Nanobody design against a Nostoc PadR domain protein

The target was the transcription regulator PadR N-terminal domain-containing protein from Nostoc.

Target sequence, possibly a single domain: MNKDESEVFNLLKKAGPLRAVQIYETLHMGFHRLYPALHNLRKQGFIQGRKQPGNKLTYELTGLQPPK

Starting nanobody, numbered sequentially along the chain: QVQLQESGGGLVQAGGSLRLSCAASGRTSSIFMMGWFRKAPGKEREFVAAIVWSSGDTYYADSVKGRFAFSRDNAKNTVYLQMNSLKPEDTAVYYCVASDDLITPDDSGLADYYWGQGTQVTVSS

This is the structural model for those sequences.
Amino acid sequence: MNKDESEVFNLLKKAGPLRAVQIYETLHMGFHRLYPALHNLRKQGFIQGRKQPGNKLTYELTGLQPPK
Amino acid sequence: QVQLQESGGGLVQAGGSLRLSCAASGRTSSIFMMGWFRKAPGKEREFVAAIVWSSGDTYYADSVKGRFAFSRDNAKNTVYLQMNSLKPEDTAVYYCVASDDLITPDDSGLADYYWGQGTQVTVSS
Repeated sequence: MNKDESEVFNLLKKAGPLRAVQIYETLHMGFHRLYPALHNLRKQGFIQGRKQPGNKLTYELTGLQPPK
Repeated sequence: QVQLQESGGGLVQAGGSLRLSCAASGRTSSIFMMGWFRKAPGKEREFVAAIVWSSGDTYYADSVKGRFAFSRDNAKNTVYLQMNSLKPEDTAVYYCVASDDLITPDDSGLADYYWGQGTQVTVSS
């Protein structure tokens, strides 16, 4: 994982499921950094999106641990 | 509900410019991002640009970077796409989108966007 991916992963580990807007506001990570981080974490299986009532999308850890 | 109204499309010669507008109405306080996608005949829908509403943070597809400029008018709930140095391959129907979540280039299908009806941009050689 790169630096941006680690920041997102660790936030979700600490805070539990969050919406992209909450991740953006908490980390102050611009979209050009946040989108690739979320995309790569999801493709590698470290996080997943979950659709909540009202079509709200949250991101959460899958439980897969990143390699050291 | 969010309603989106696009305007500013038309016919222009290669090298020319157009400015697209998108006005949002309805429950606009929930908007996190606005963006533009385009659909050309025989091609898949393509991400063009997105803007984070609160900060003005912008992101562009590589094919338009340096030629297109995305901006917002906070007072009017309106965003603009300034399209310069237009090429025939920019010909498409341009759709405004809004979301209370990320607008992503690959459109994972996990979030639903609000979509405008589209405005035609035709660039002749």

Nothing was measured in the lab, so every structure and outcome below is a computed prediction.

The first variant changed alanine 111 to serine in CDR3, and predicted affinity stayed about level. The alanine had only grazed the target's Lys51 and Leu57, while the serine hydroxyl hydrogen-bonded to Lys51. Such a bond may gain little when water is an equally good partner. The starting design remained the baseline.

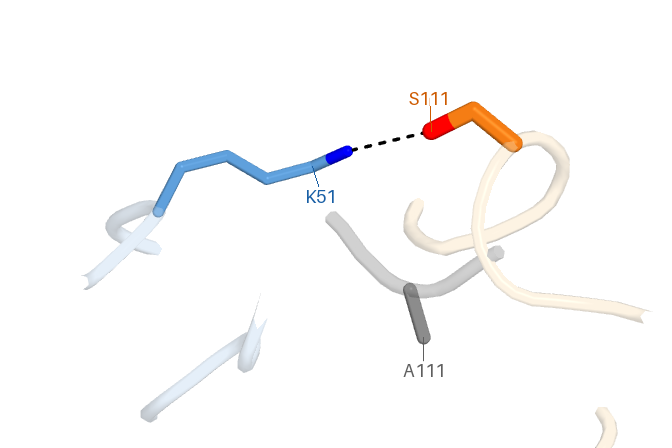
Alanine 111 to serine beside target Lys51, with the old binder overlaid on the new pose, the old side chain gray, the new one orange and target residues blue. Dashes in these pictures mark polar contacts in a single prediction; the text counts only contacts that most of the models share.

Serine 55 to phenylalanine in CDR2, together with proline 105 to tyrosine in CDR3, was predicted to bind worse. The serine had hydrogen-bonded to the target's Tyr24, and the proline had rested against its Tyr35. The variant could not be placed reliably, leaving it unclear whether either bulky ring was a poor fit.

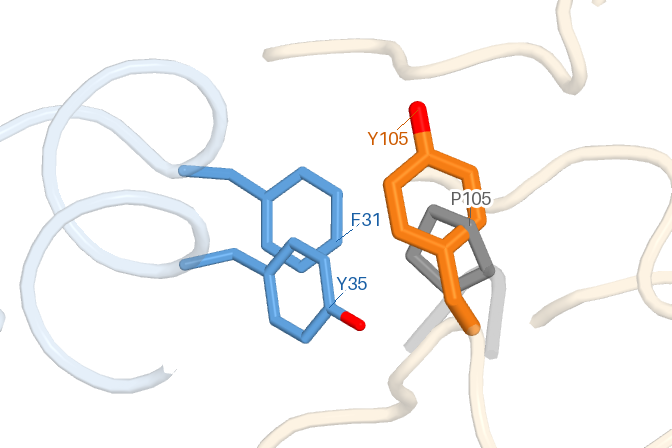
Proline 105 to tyrosine, with target Phe31 and Tyr35.

Mutating the binder's tyrosine 59 to leucine in CDR2 made little difference to predicted binding. The tyrosine had lain against the target's Phe31 and His32. Leucine kept Phe31 and traded His32 for Tyr35, while the binder's Ala50 and Val52 also reached Phe31. An aliphatic side chain apparently covered this aromatic patch about as well.

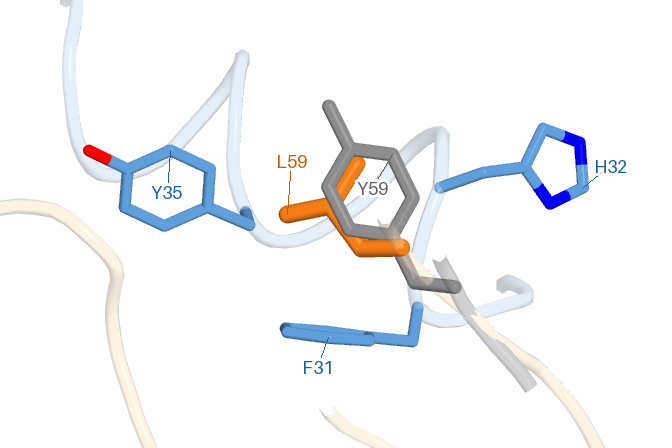
Binder tyrosine 59 to leucine, with target Phe31, His32 and Tyr35.

With threonine 104 to proline and serine 108 to tyrosine, both in CDR3, predicted affinity was essentially unchanged. Proline met the target's Tyr35 as threonine had. Where serine had just brushed target Arg42, the new tyrosine lay against Arg42, Gly49, Leu57 and Tyr59 and hydrogen-bonded to the Gly49 backbone. However, the binder's Asp106 lost its bond to target His39, and Asp112 its links to target Lys51 and Asn55. Gains and losses may have cancelled.

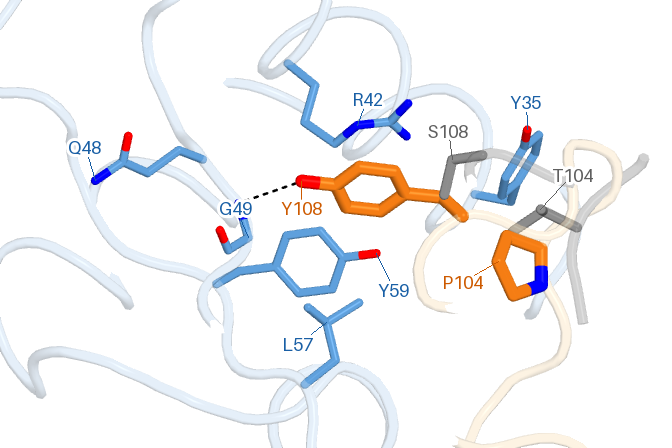
Serine 108 to tyrosine and threonine 104 to proline, with target Tyr35, Arg42, Gly49, Leu57 and Tyr59.

Predicted affinity was lower for aspartate 57 to methionine in CDR2 combined with aspartate 101 to glutamate in CDR3. The binder's Asp57 had hydrogen-bonded to the backbone of target Phe31, a role methionine is poorly suited to, and Asp101 had touched target Leu57. No dependable structure emerged to separate the effects.

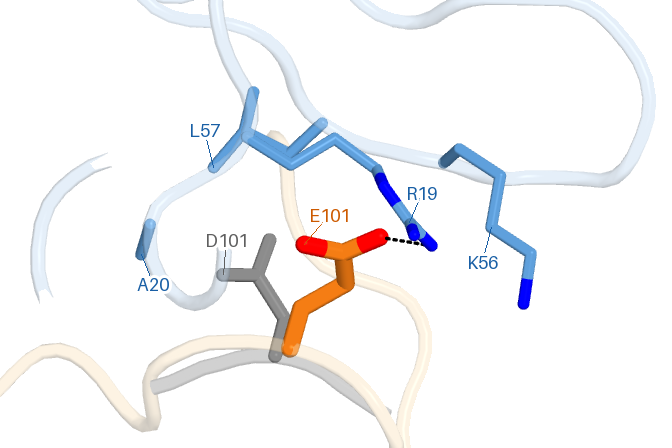
Aspartate 101 to glutamate, with target Arg19, Ala20, Lys56 and Leu57.

Changing the binder's tyrosine 59 to methionine left predicted binding much as it was. Like leucine, methionine contacted the target's Phe31 and Tyr35 in place of Phe31 and His32. The binder's Ala50 reached Phe31, while Asp106 lost its hydrogen bond to Tyr35. Position 59 seemed to tolerate different sizeable hydrophobic residues.

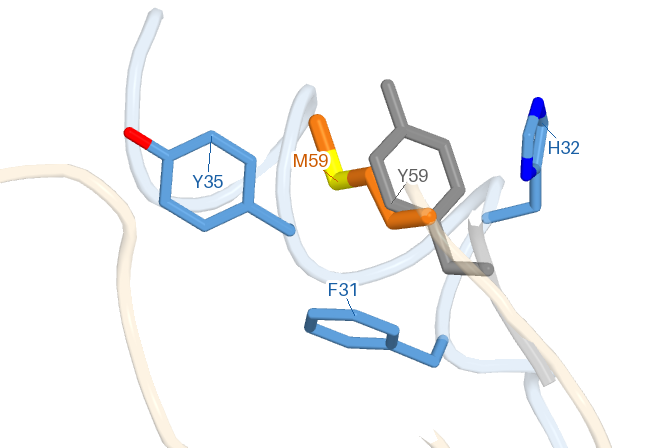
Binder tyrosine 59 to methionine, with target Phe31, His32 and Tyr35.

A CDR3 variant carrying serine 99 to aspartate and aspartate 100 to glutamate was predicted to bind worse. Ser99 had made no consistent contact, but Asp100 had formed salt bridges with the target's Arg19 and Lys56 and a backbone hydrogen bond to Arg19. The new pose was uncertain. A longer acid might have misaligned those bridges, or the added charge might have disturbed the loop.

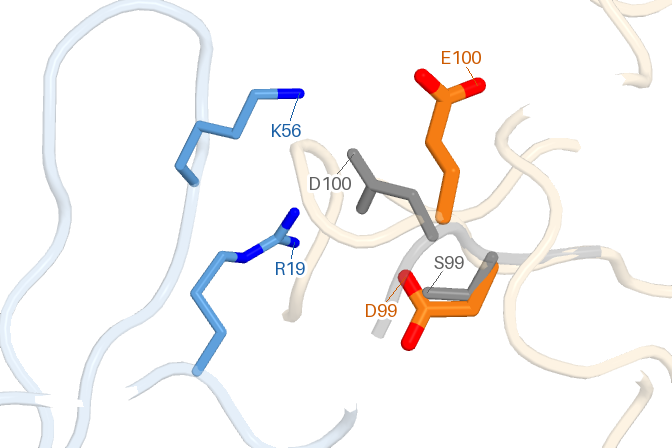
Aspartate 100 to glutamate and serine 99 to aspartate, overlaid on the earlier pose with target Arg19 and Lys56.

Aspartate 101 to tryptophan with leucine 110 to valine, both in CDR3, gave much lower predicted affinity. Both original residues had leaned on Leu57 in a target strand, and the variant had no trustworthy pose. Tryptophan may have been too large, or valine too short to reach.

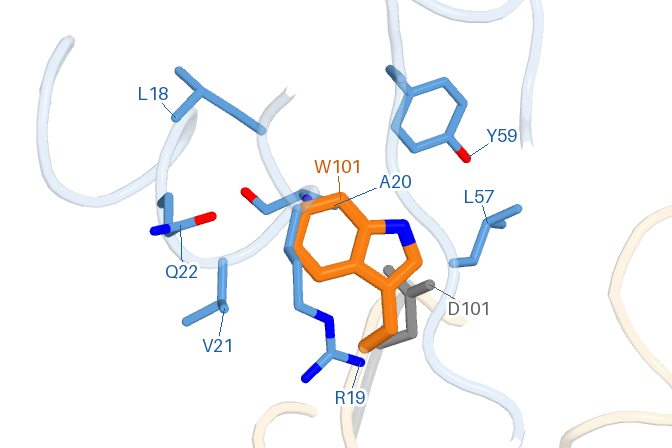
Aspartate 101 to tryptophan, overlaid on the earlier pose with target residues including Arg19, Val21 and Leu57.

Aspartate 106 to glutamate in CDR3 was predicted to bind about as well as the baseline. The aspartate had packed against the target's Tyr35, hydrogen-bonded to Tyr35 and His39, and formed a salt bridge with Arg42. Glutamate held no stable contact, and the binder's Asp112 lost its bridge to target Lys51. The contacts did not explain why this cost so little.

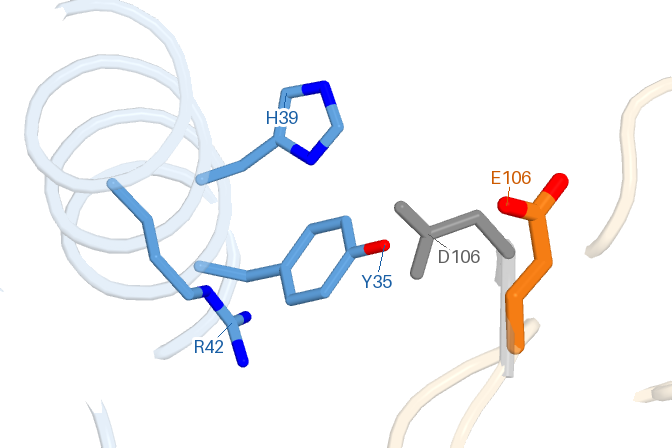
Aspartate 106 to glutamate, with target Tyr35, His39 and Arg42.

On its own, proline 105 to glutamine was predicted to bind far worse. The proline ring had sat against the target's Tyr35, and without it the binder could not be positioned with confidence. Proline offers a compact nonpolar surface and restricts the backbone. Losing either property could explain both this result and the earlier one with tyrosine here.

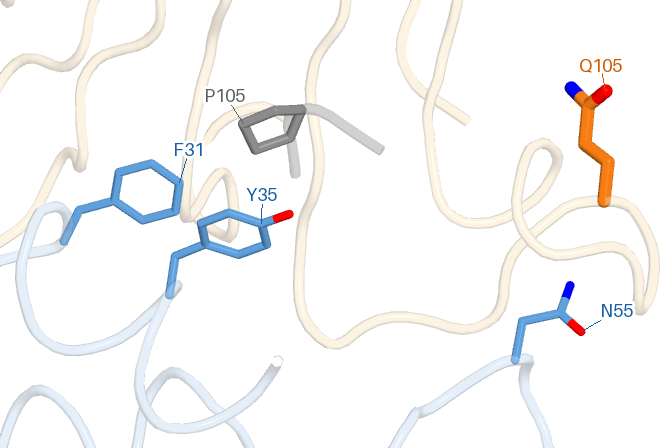
Proline 105 to glutamine, overlaid on the earlier pose with target Phe31, Tyr35 and Asn55.

Pairing isoleucine 103 to glutamate with leucine 110 to phenylalanine in CDR3 lowered predicted affinity sharply. Ile103 had only skimmed the target's Phe31, and Leu110 had packed against its Leu57. With no reliable structure, a charge near a hydrophobic patch and a poorly fitting ring both remained possible causes.

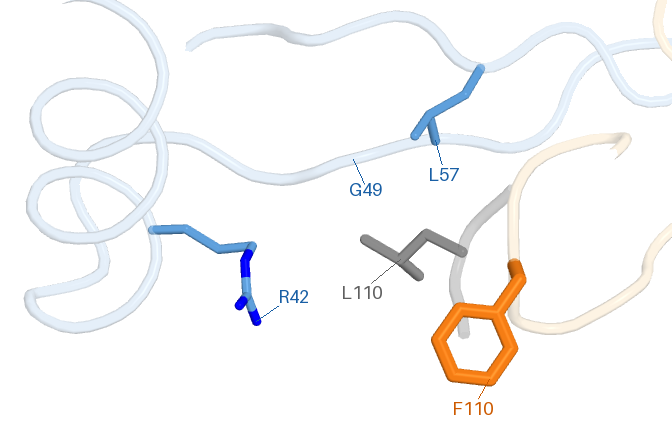
Leucine 110 to phenylalanine, overlaid on the earlier pose with target Arg42, Gly49 and Leu57.

For tryptophan 53 to arginine in CDR2 with serine 108 to glycine in CDR3, predicted affinity was higher. Position 53 had no steady target contact before or after, and glycine gave up the serine's faint touch on target Arg42. Elsewhere, the binder's Leu102 reached target Leu34 and Leu110 reached target Gly49, while Asp112 lost its bridge to Lys51. The benefit was probably indirect, perhaps through CDR3 settling differently, and neither mutation could be credited alone. This variant became the baseline.

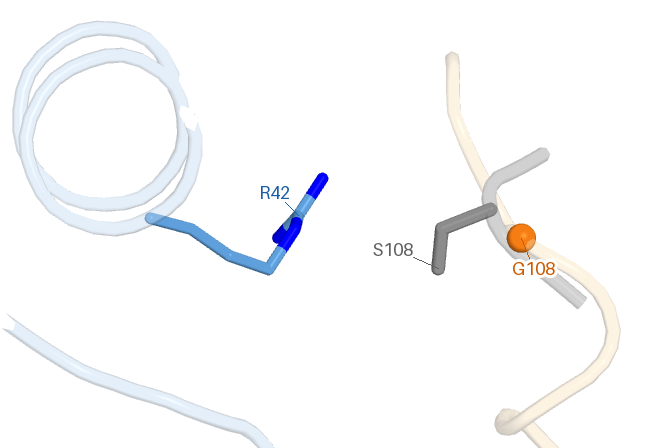
Serine 108 to glycine, with target Arg42.

On that baseline, threonine 104 to leucine was predicted to bind far better. Threonine had contacted only the target's Tyr35, whereas leucine spanned its Phe31, Tyr35 and Tyr59. The binder's Pro105 also reached Phe31, though Leu102 left target Leu34. The binder's Asp106 exchanged its earlier Tyr35 contacts for a backbone hydrogen bond and packed against His39. A longer, wholly nonpolar side chain probably filled the space among the aromatic rings better than threonine or proline had. The mutation was carried forward.

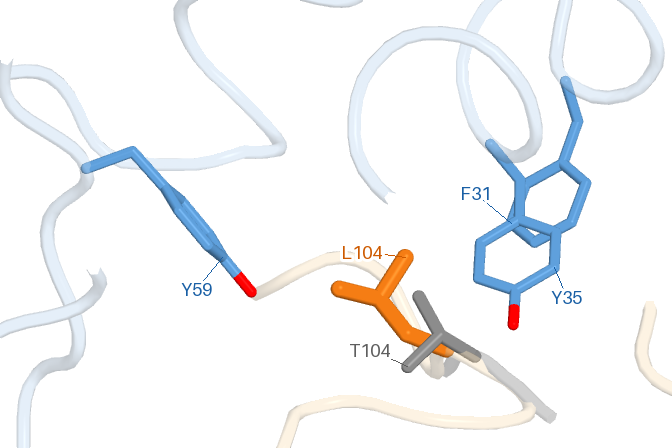
Threonine 104 to leucine, with target Phe31, Tyr35 and Tyr59.

Methionine 33 to serine in CDR1 raised predicted affinity. Methionine had packed against the target's Phe31, while serine made no lasting contact. Phe31 now met the binder's Ala50 and Asp57 and no longer met Leu104 or Pro105, and binder Leu102 lost contact with target Val21. The smaller side chain may have given Phe31 room to settle against CDR2. This variant became the new baseline.

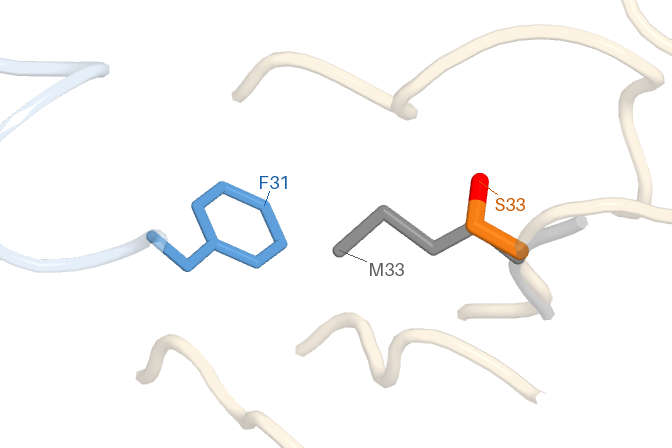
Methionine 33 to serine, with target Phe31.

Phenylalanine 32 to glutamine in CDR1, together with aspartate 106 to asparagine, was predicted to bind worse. The phenylalanine had covered Val21 and Tyr24 on a target helix, but glutamine only brushed Glu25. Asp106 had by now formed salt bridges with the target's Arg42 and Lys43, while neutral asparagine made just backbone hydrogen bonds to Tyr35 and Arg42. Target Phe31 also shifted its contacts back from CDR2 to CDR3. Lost hydrophobic cover, lost charge or both could have been responsible.

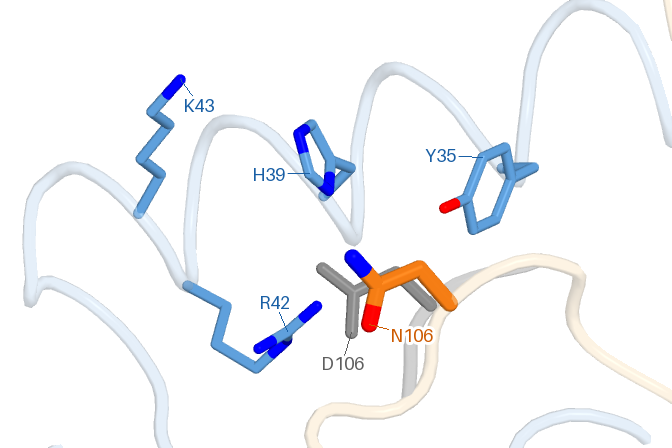
Aspartate 106 to asparagine, with target Tyr35, His39, Arg42 and Lys43.

Predicted affinity fell steeply with aspartate 101 to leucine and glycine 108 to isoleucine. In this baseline, Asp101 had packed against the target's Arg19 and Val21, with a salt bridge to Arg19 and a hydrogen bond to the Val21 backbone. Gly108 had scarcely reached target Arg42. The variant's placement was unreliable, but a leucine side chain can make neither polar bond. Isoleucine might also have constrained the loop, although tyrosine had been tolerated there in another pairing.

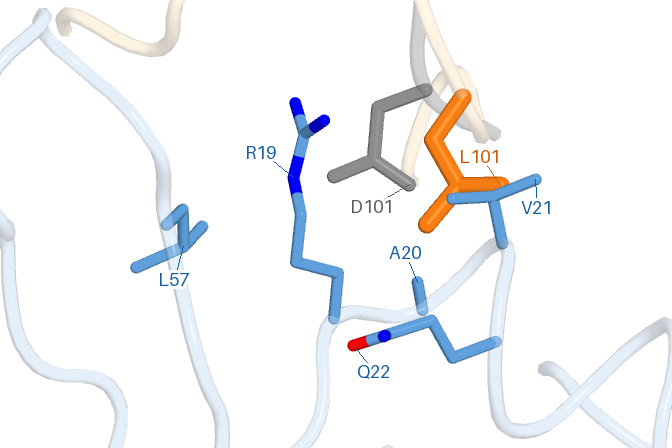
Aspartate 101 to leucine, overlaid on the earlier pose with target residues including Arg19, Val21 and Leu57.

Alanine 111 to glycine had no clear effect on predicted binding. Both residues made only glancing contact with the target's Leu57. As with serine earlier, the choice among small side chains seemed to matter little here, and alanine was kept.

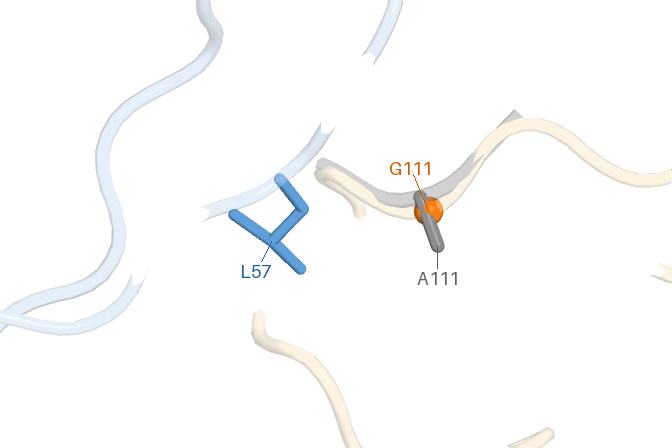
Alanine 111 to glycine, with target Leu57.

The single mutation of aspartate 100 to glutamine was predicted to bind worse. The salt bridges to the target's Arg19 and Lys56 gave way to a slight touch on Val21, and the binder's Asp101 stopped packing against Arg19. Glutamine is both neutral and longer. Since the earlier variant containing glutamate had also fared poorly, reach may have mattered as well as charge.

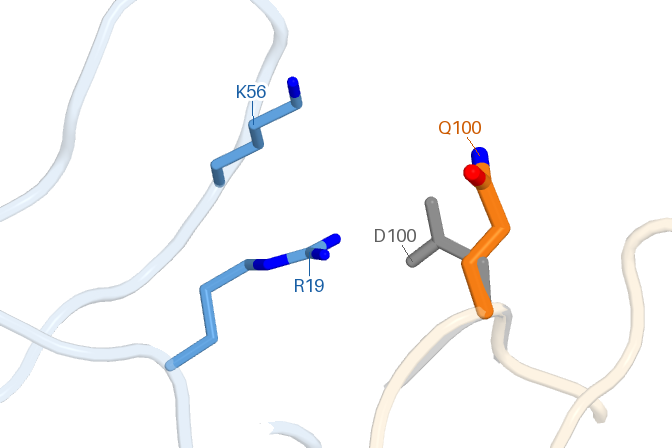
Aspartate 100 to glutamine, with target Arg19 and Lys56.

Leucine 104 to isoleucine with aspartate 106 to serine gave lower predicted affinity. Isoleucine kept the target's Tyr35 but exchanged its Tyr59 for Ala20. Serine only grazed target Tyr35, His39 and Arg42, losing the bridges to Arg42 and Lys43. Either the altered branching or the missing charge could have caused the decline.

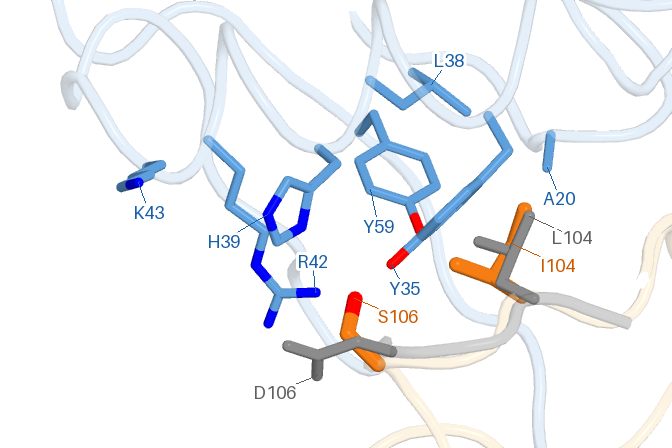
Leucine 104 to isoleucine and aspartate 106 to serine, with target residues including Ala20, Tyr35, Arg42, Lys43 and Tyr59.

The best design overall carried methionine 33 to serine, tryptophan 53 to arginine, threonine 104 to leucine and serine 108 to glycine. It was predicted to bind far better than the starting nanobody, with a confidently modelled interface.

Final sequence: QVQLQESGGGLVQAGGSLRLSCAASGRTSSIFSMGWFRKAPGKEREFVAAIVRSSGDTYYADSVKGRFAFSRDNAKNTVYLQMNSLKPEDTAVYYCVASDDLILPDDGGLADYYWGQGTQVTVSS

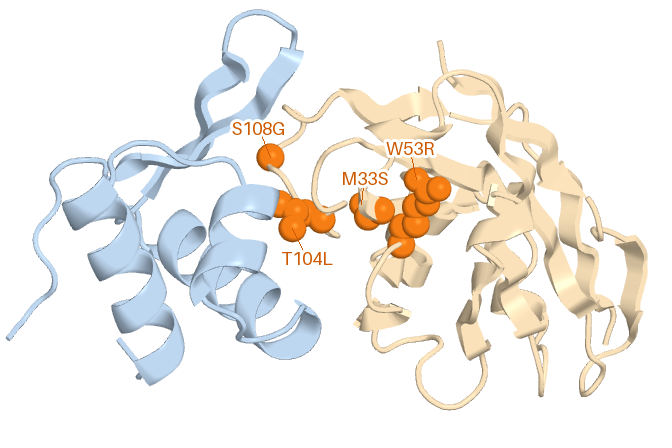
The whole final complex, with the target pale blue, the binder pale orange and side chains that differ from the start as orange spheres.

Taken together, the predictions favored nonpolar cover for the target's aromatic residues. The clearest cases were leucine at binder position 104, against target Tyr35 and Tyr59, and proline at 105, against Tyr35. Near target Phe31, a small serine at binder position 33 was preferred to methionine, while binder position 59 accepted tyrosine, leucine or methionine. The binder's Phe32, Val52, Ser55, Asp57 and Leu102 surrounded target Tyr24, and Leu110 covered target Leu57, though none was mutated alone.

The predictions also favored acids facing the target's basic residues. Aspartate at binder position 100, paired with target Arg19 and Lys56, had the most direct support. Asp101 by target Arg19 and Asp106 by target Arg42 and Lys43 looked worth keeping, although the unfavorable results there came from paired mutations and glutamate at 106 was tolerated early on. Arg53 and Gly108 in the binder were supported only as a pair. The changes to avoid were replacing Pro105, neutralizing Asp100 and, less certainly, altering Asp101 or Leu110 or removing the charge at 106. Extra contacts from positions 108 and 111 brought no predicted gain, so a new contact was no guarantee of a better design.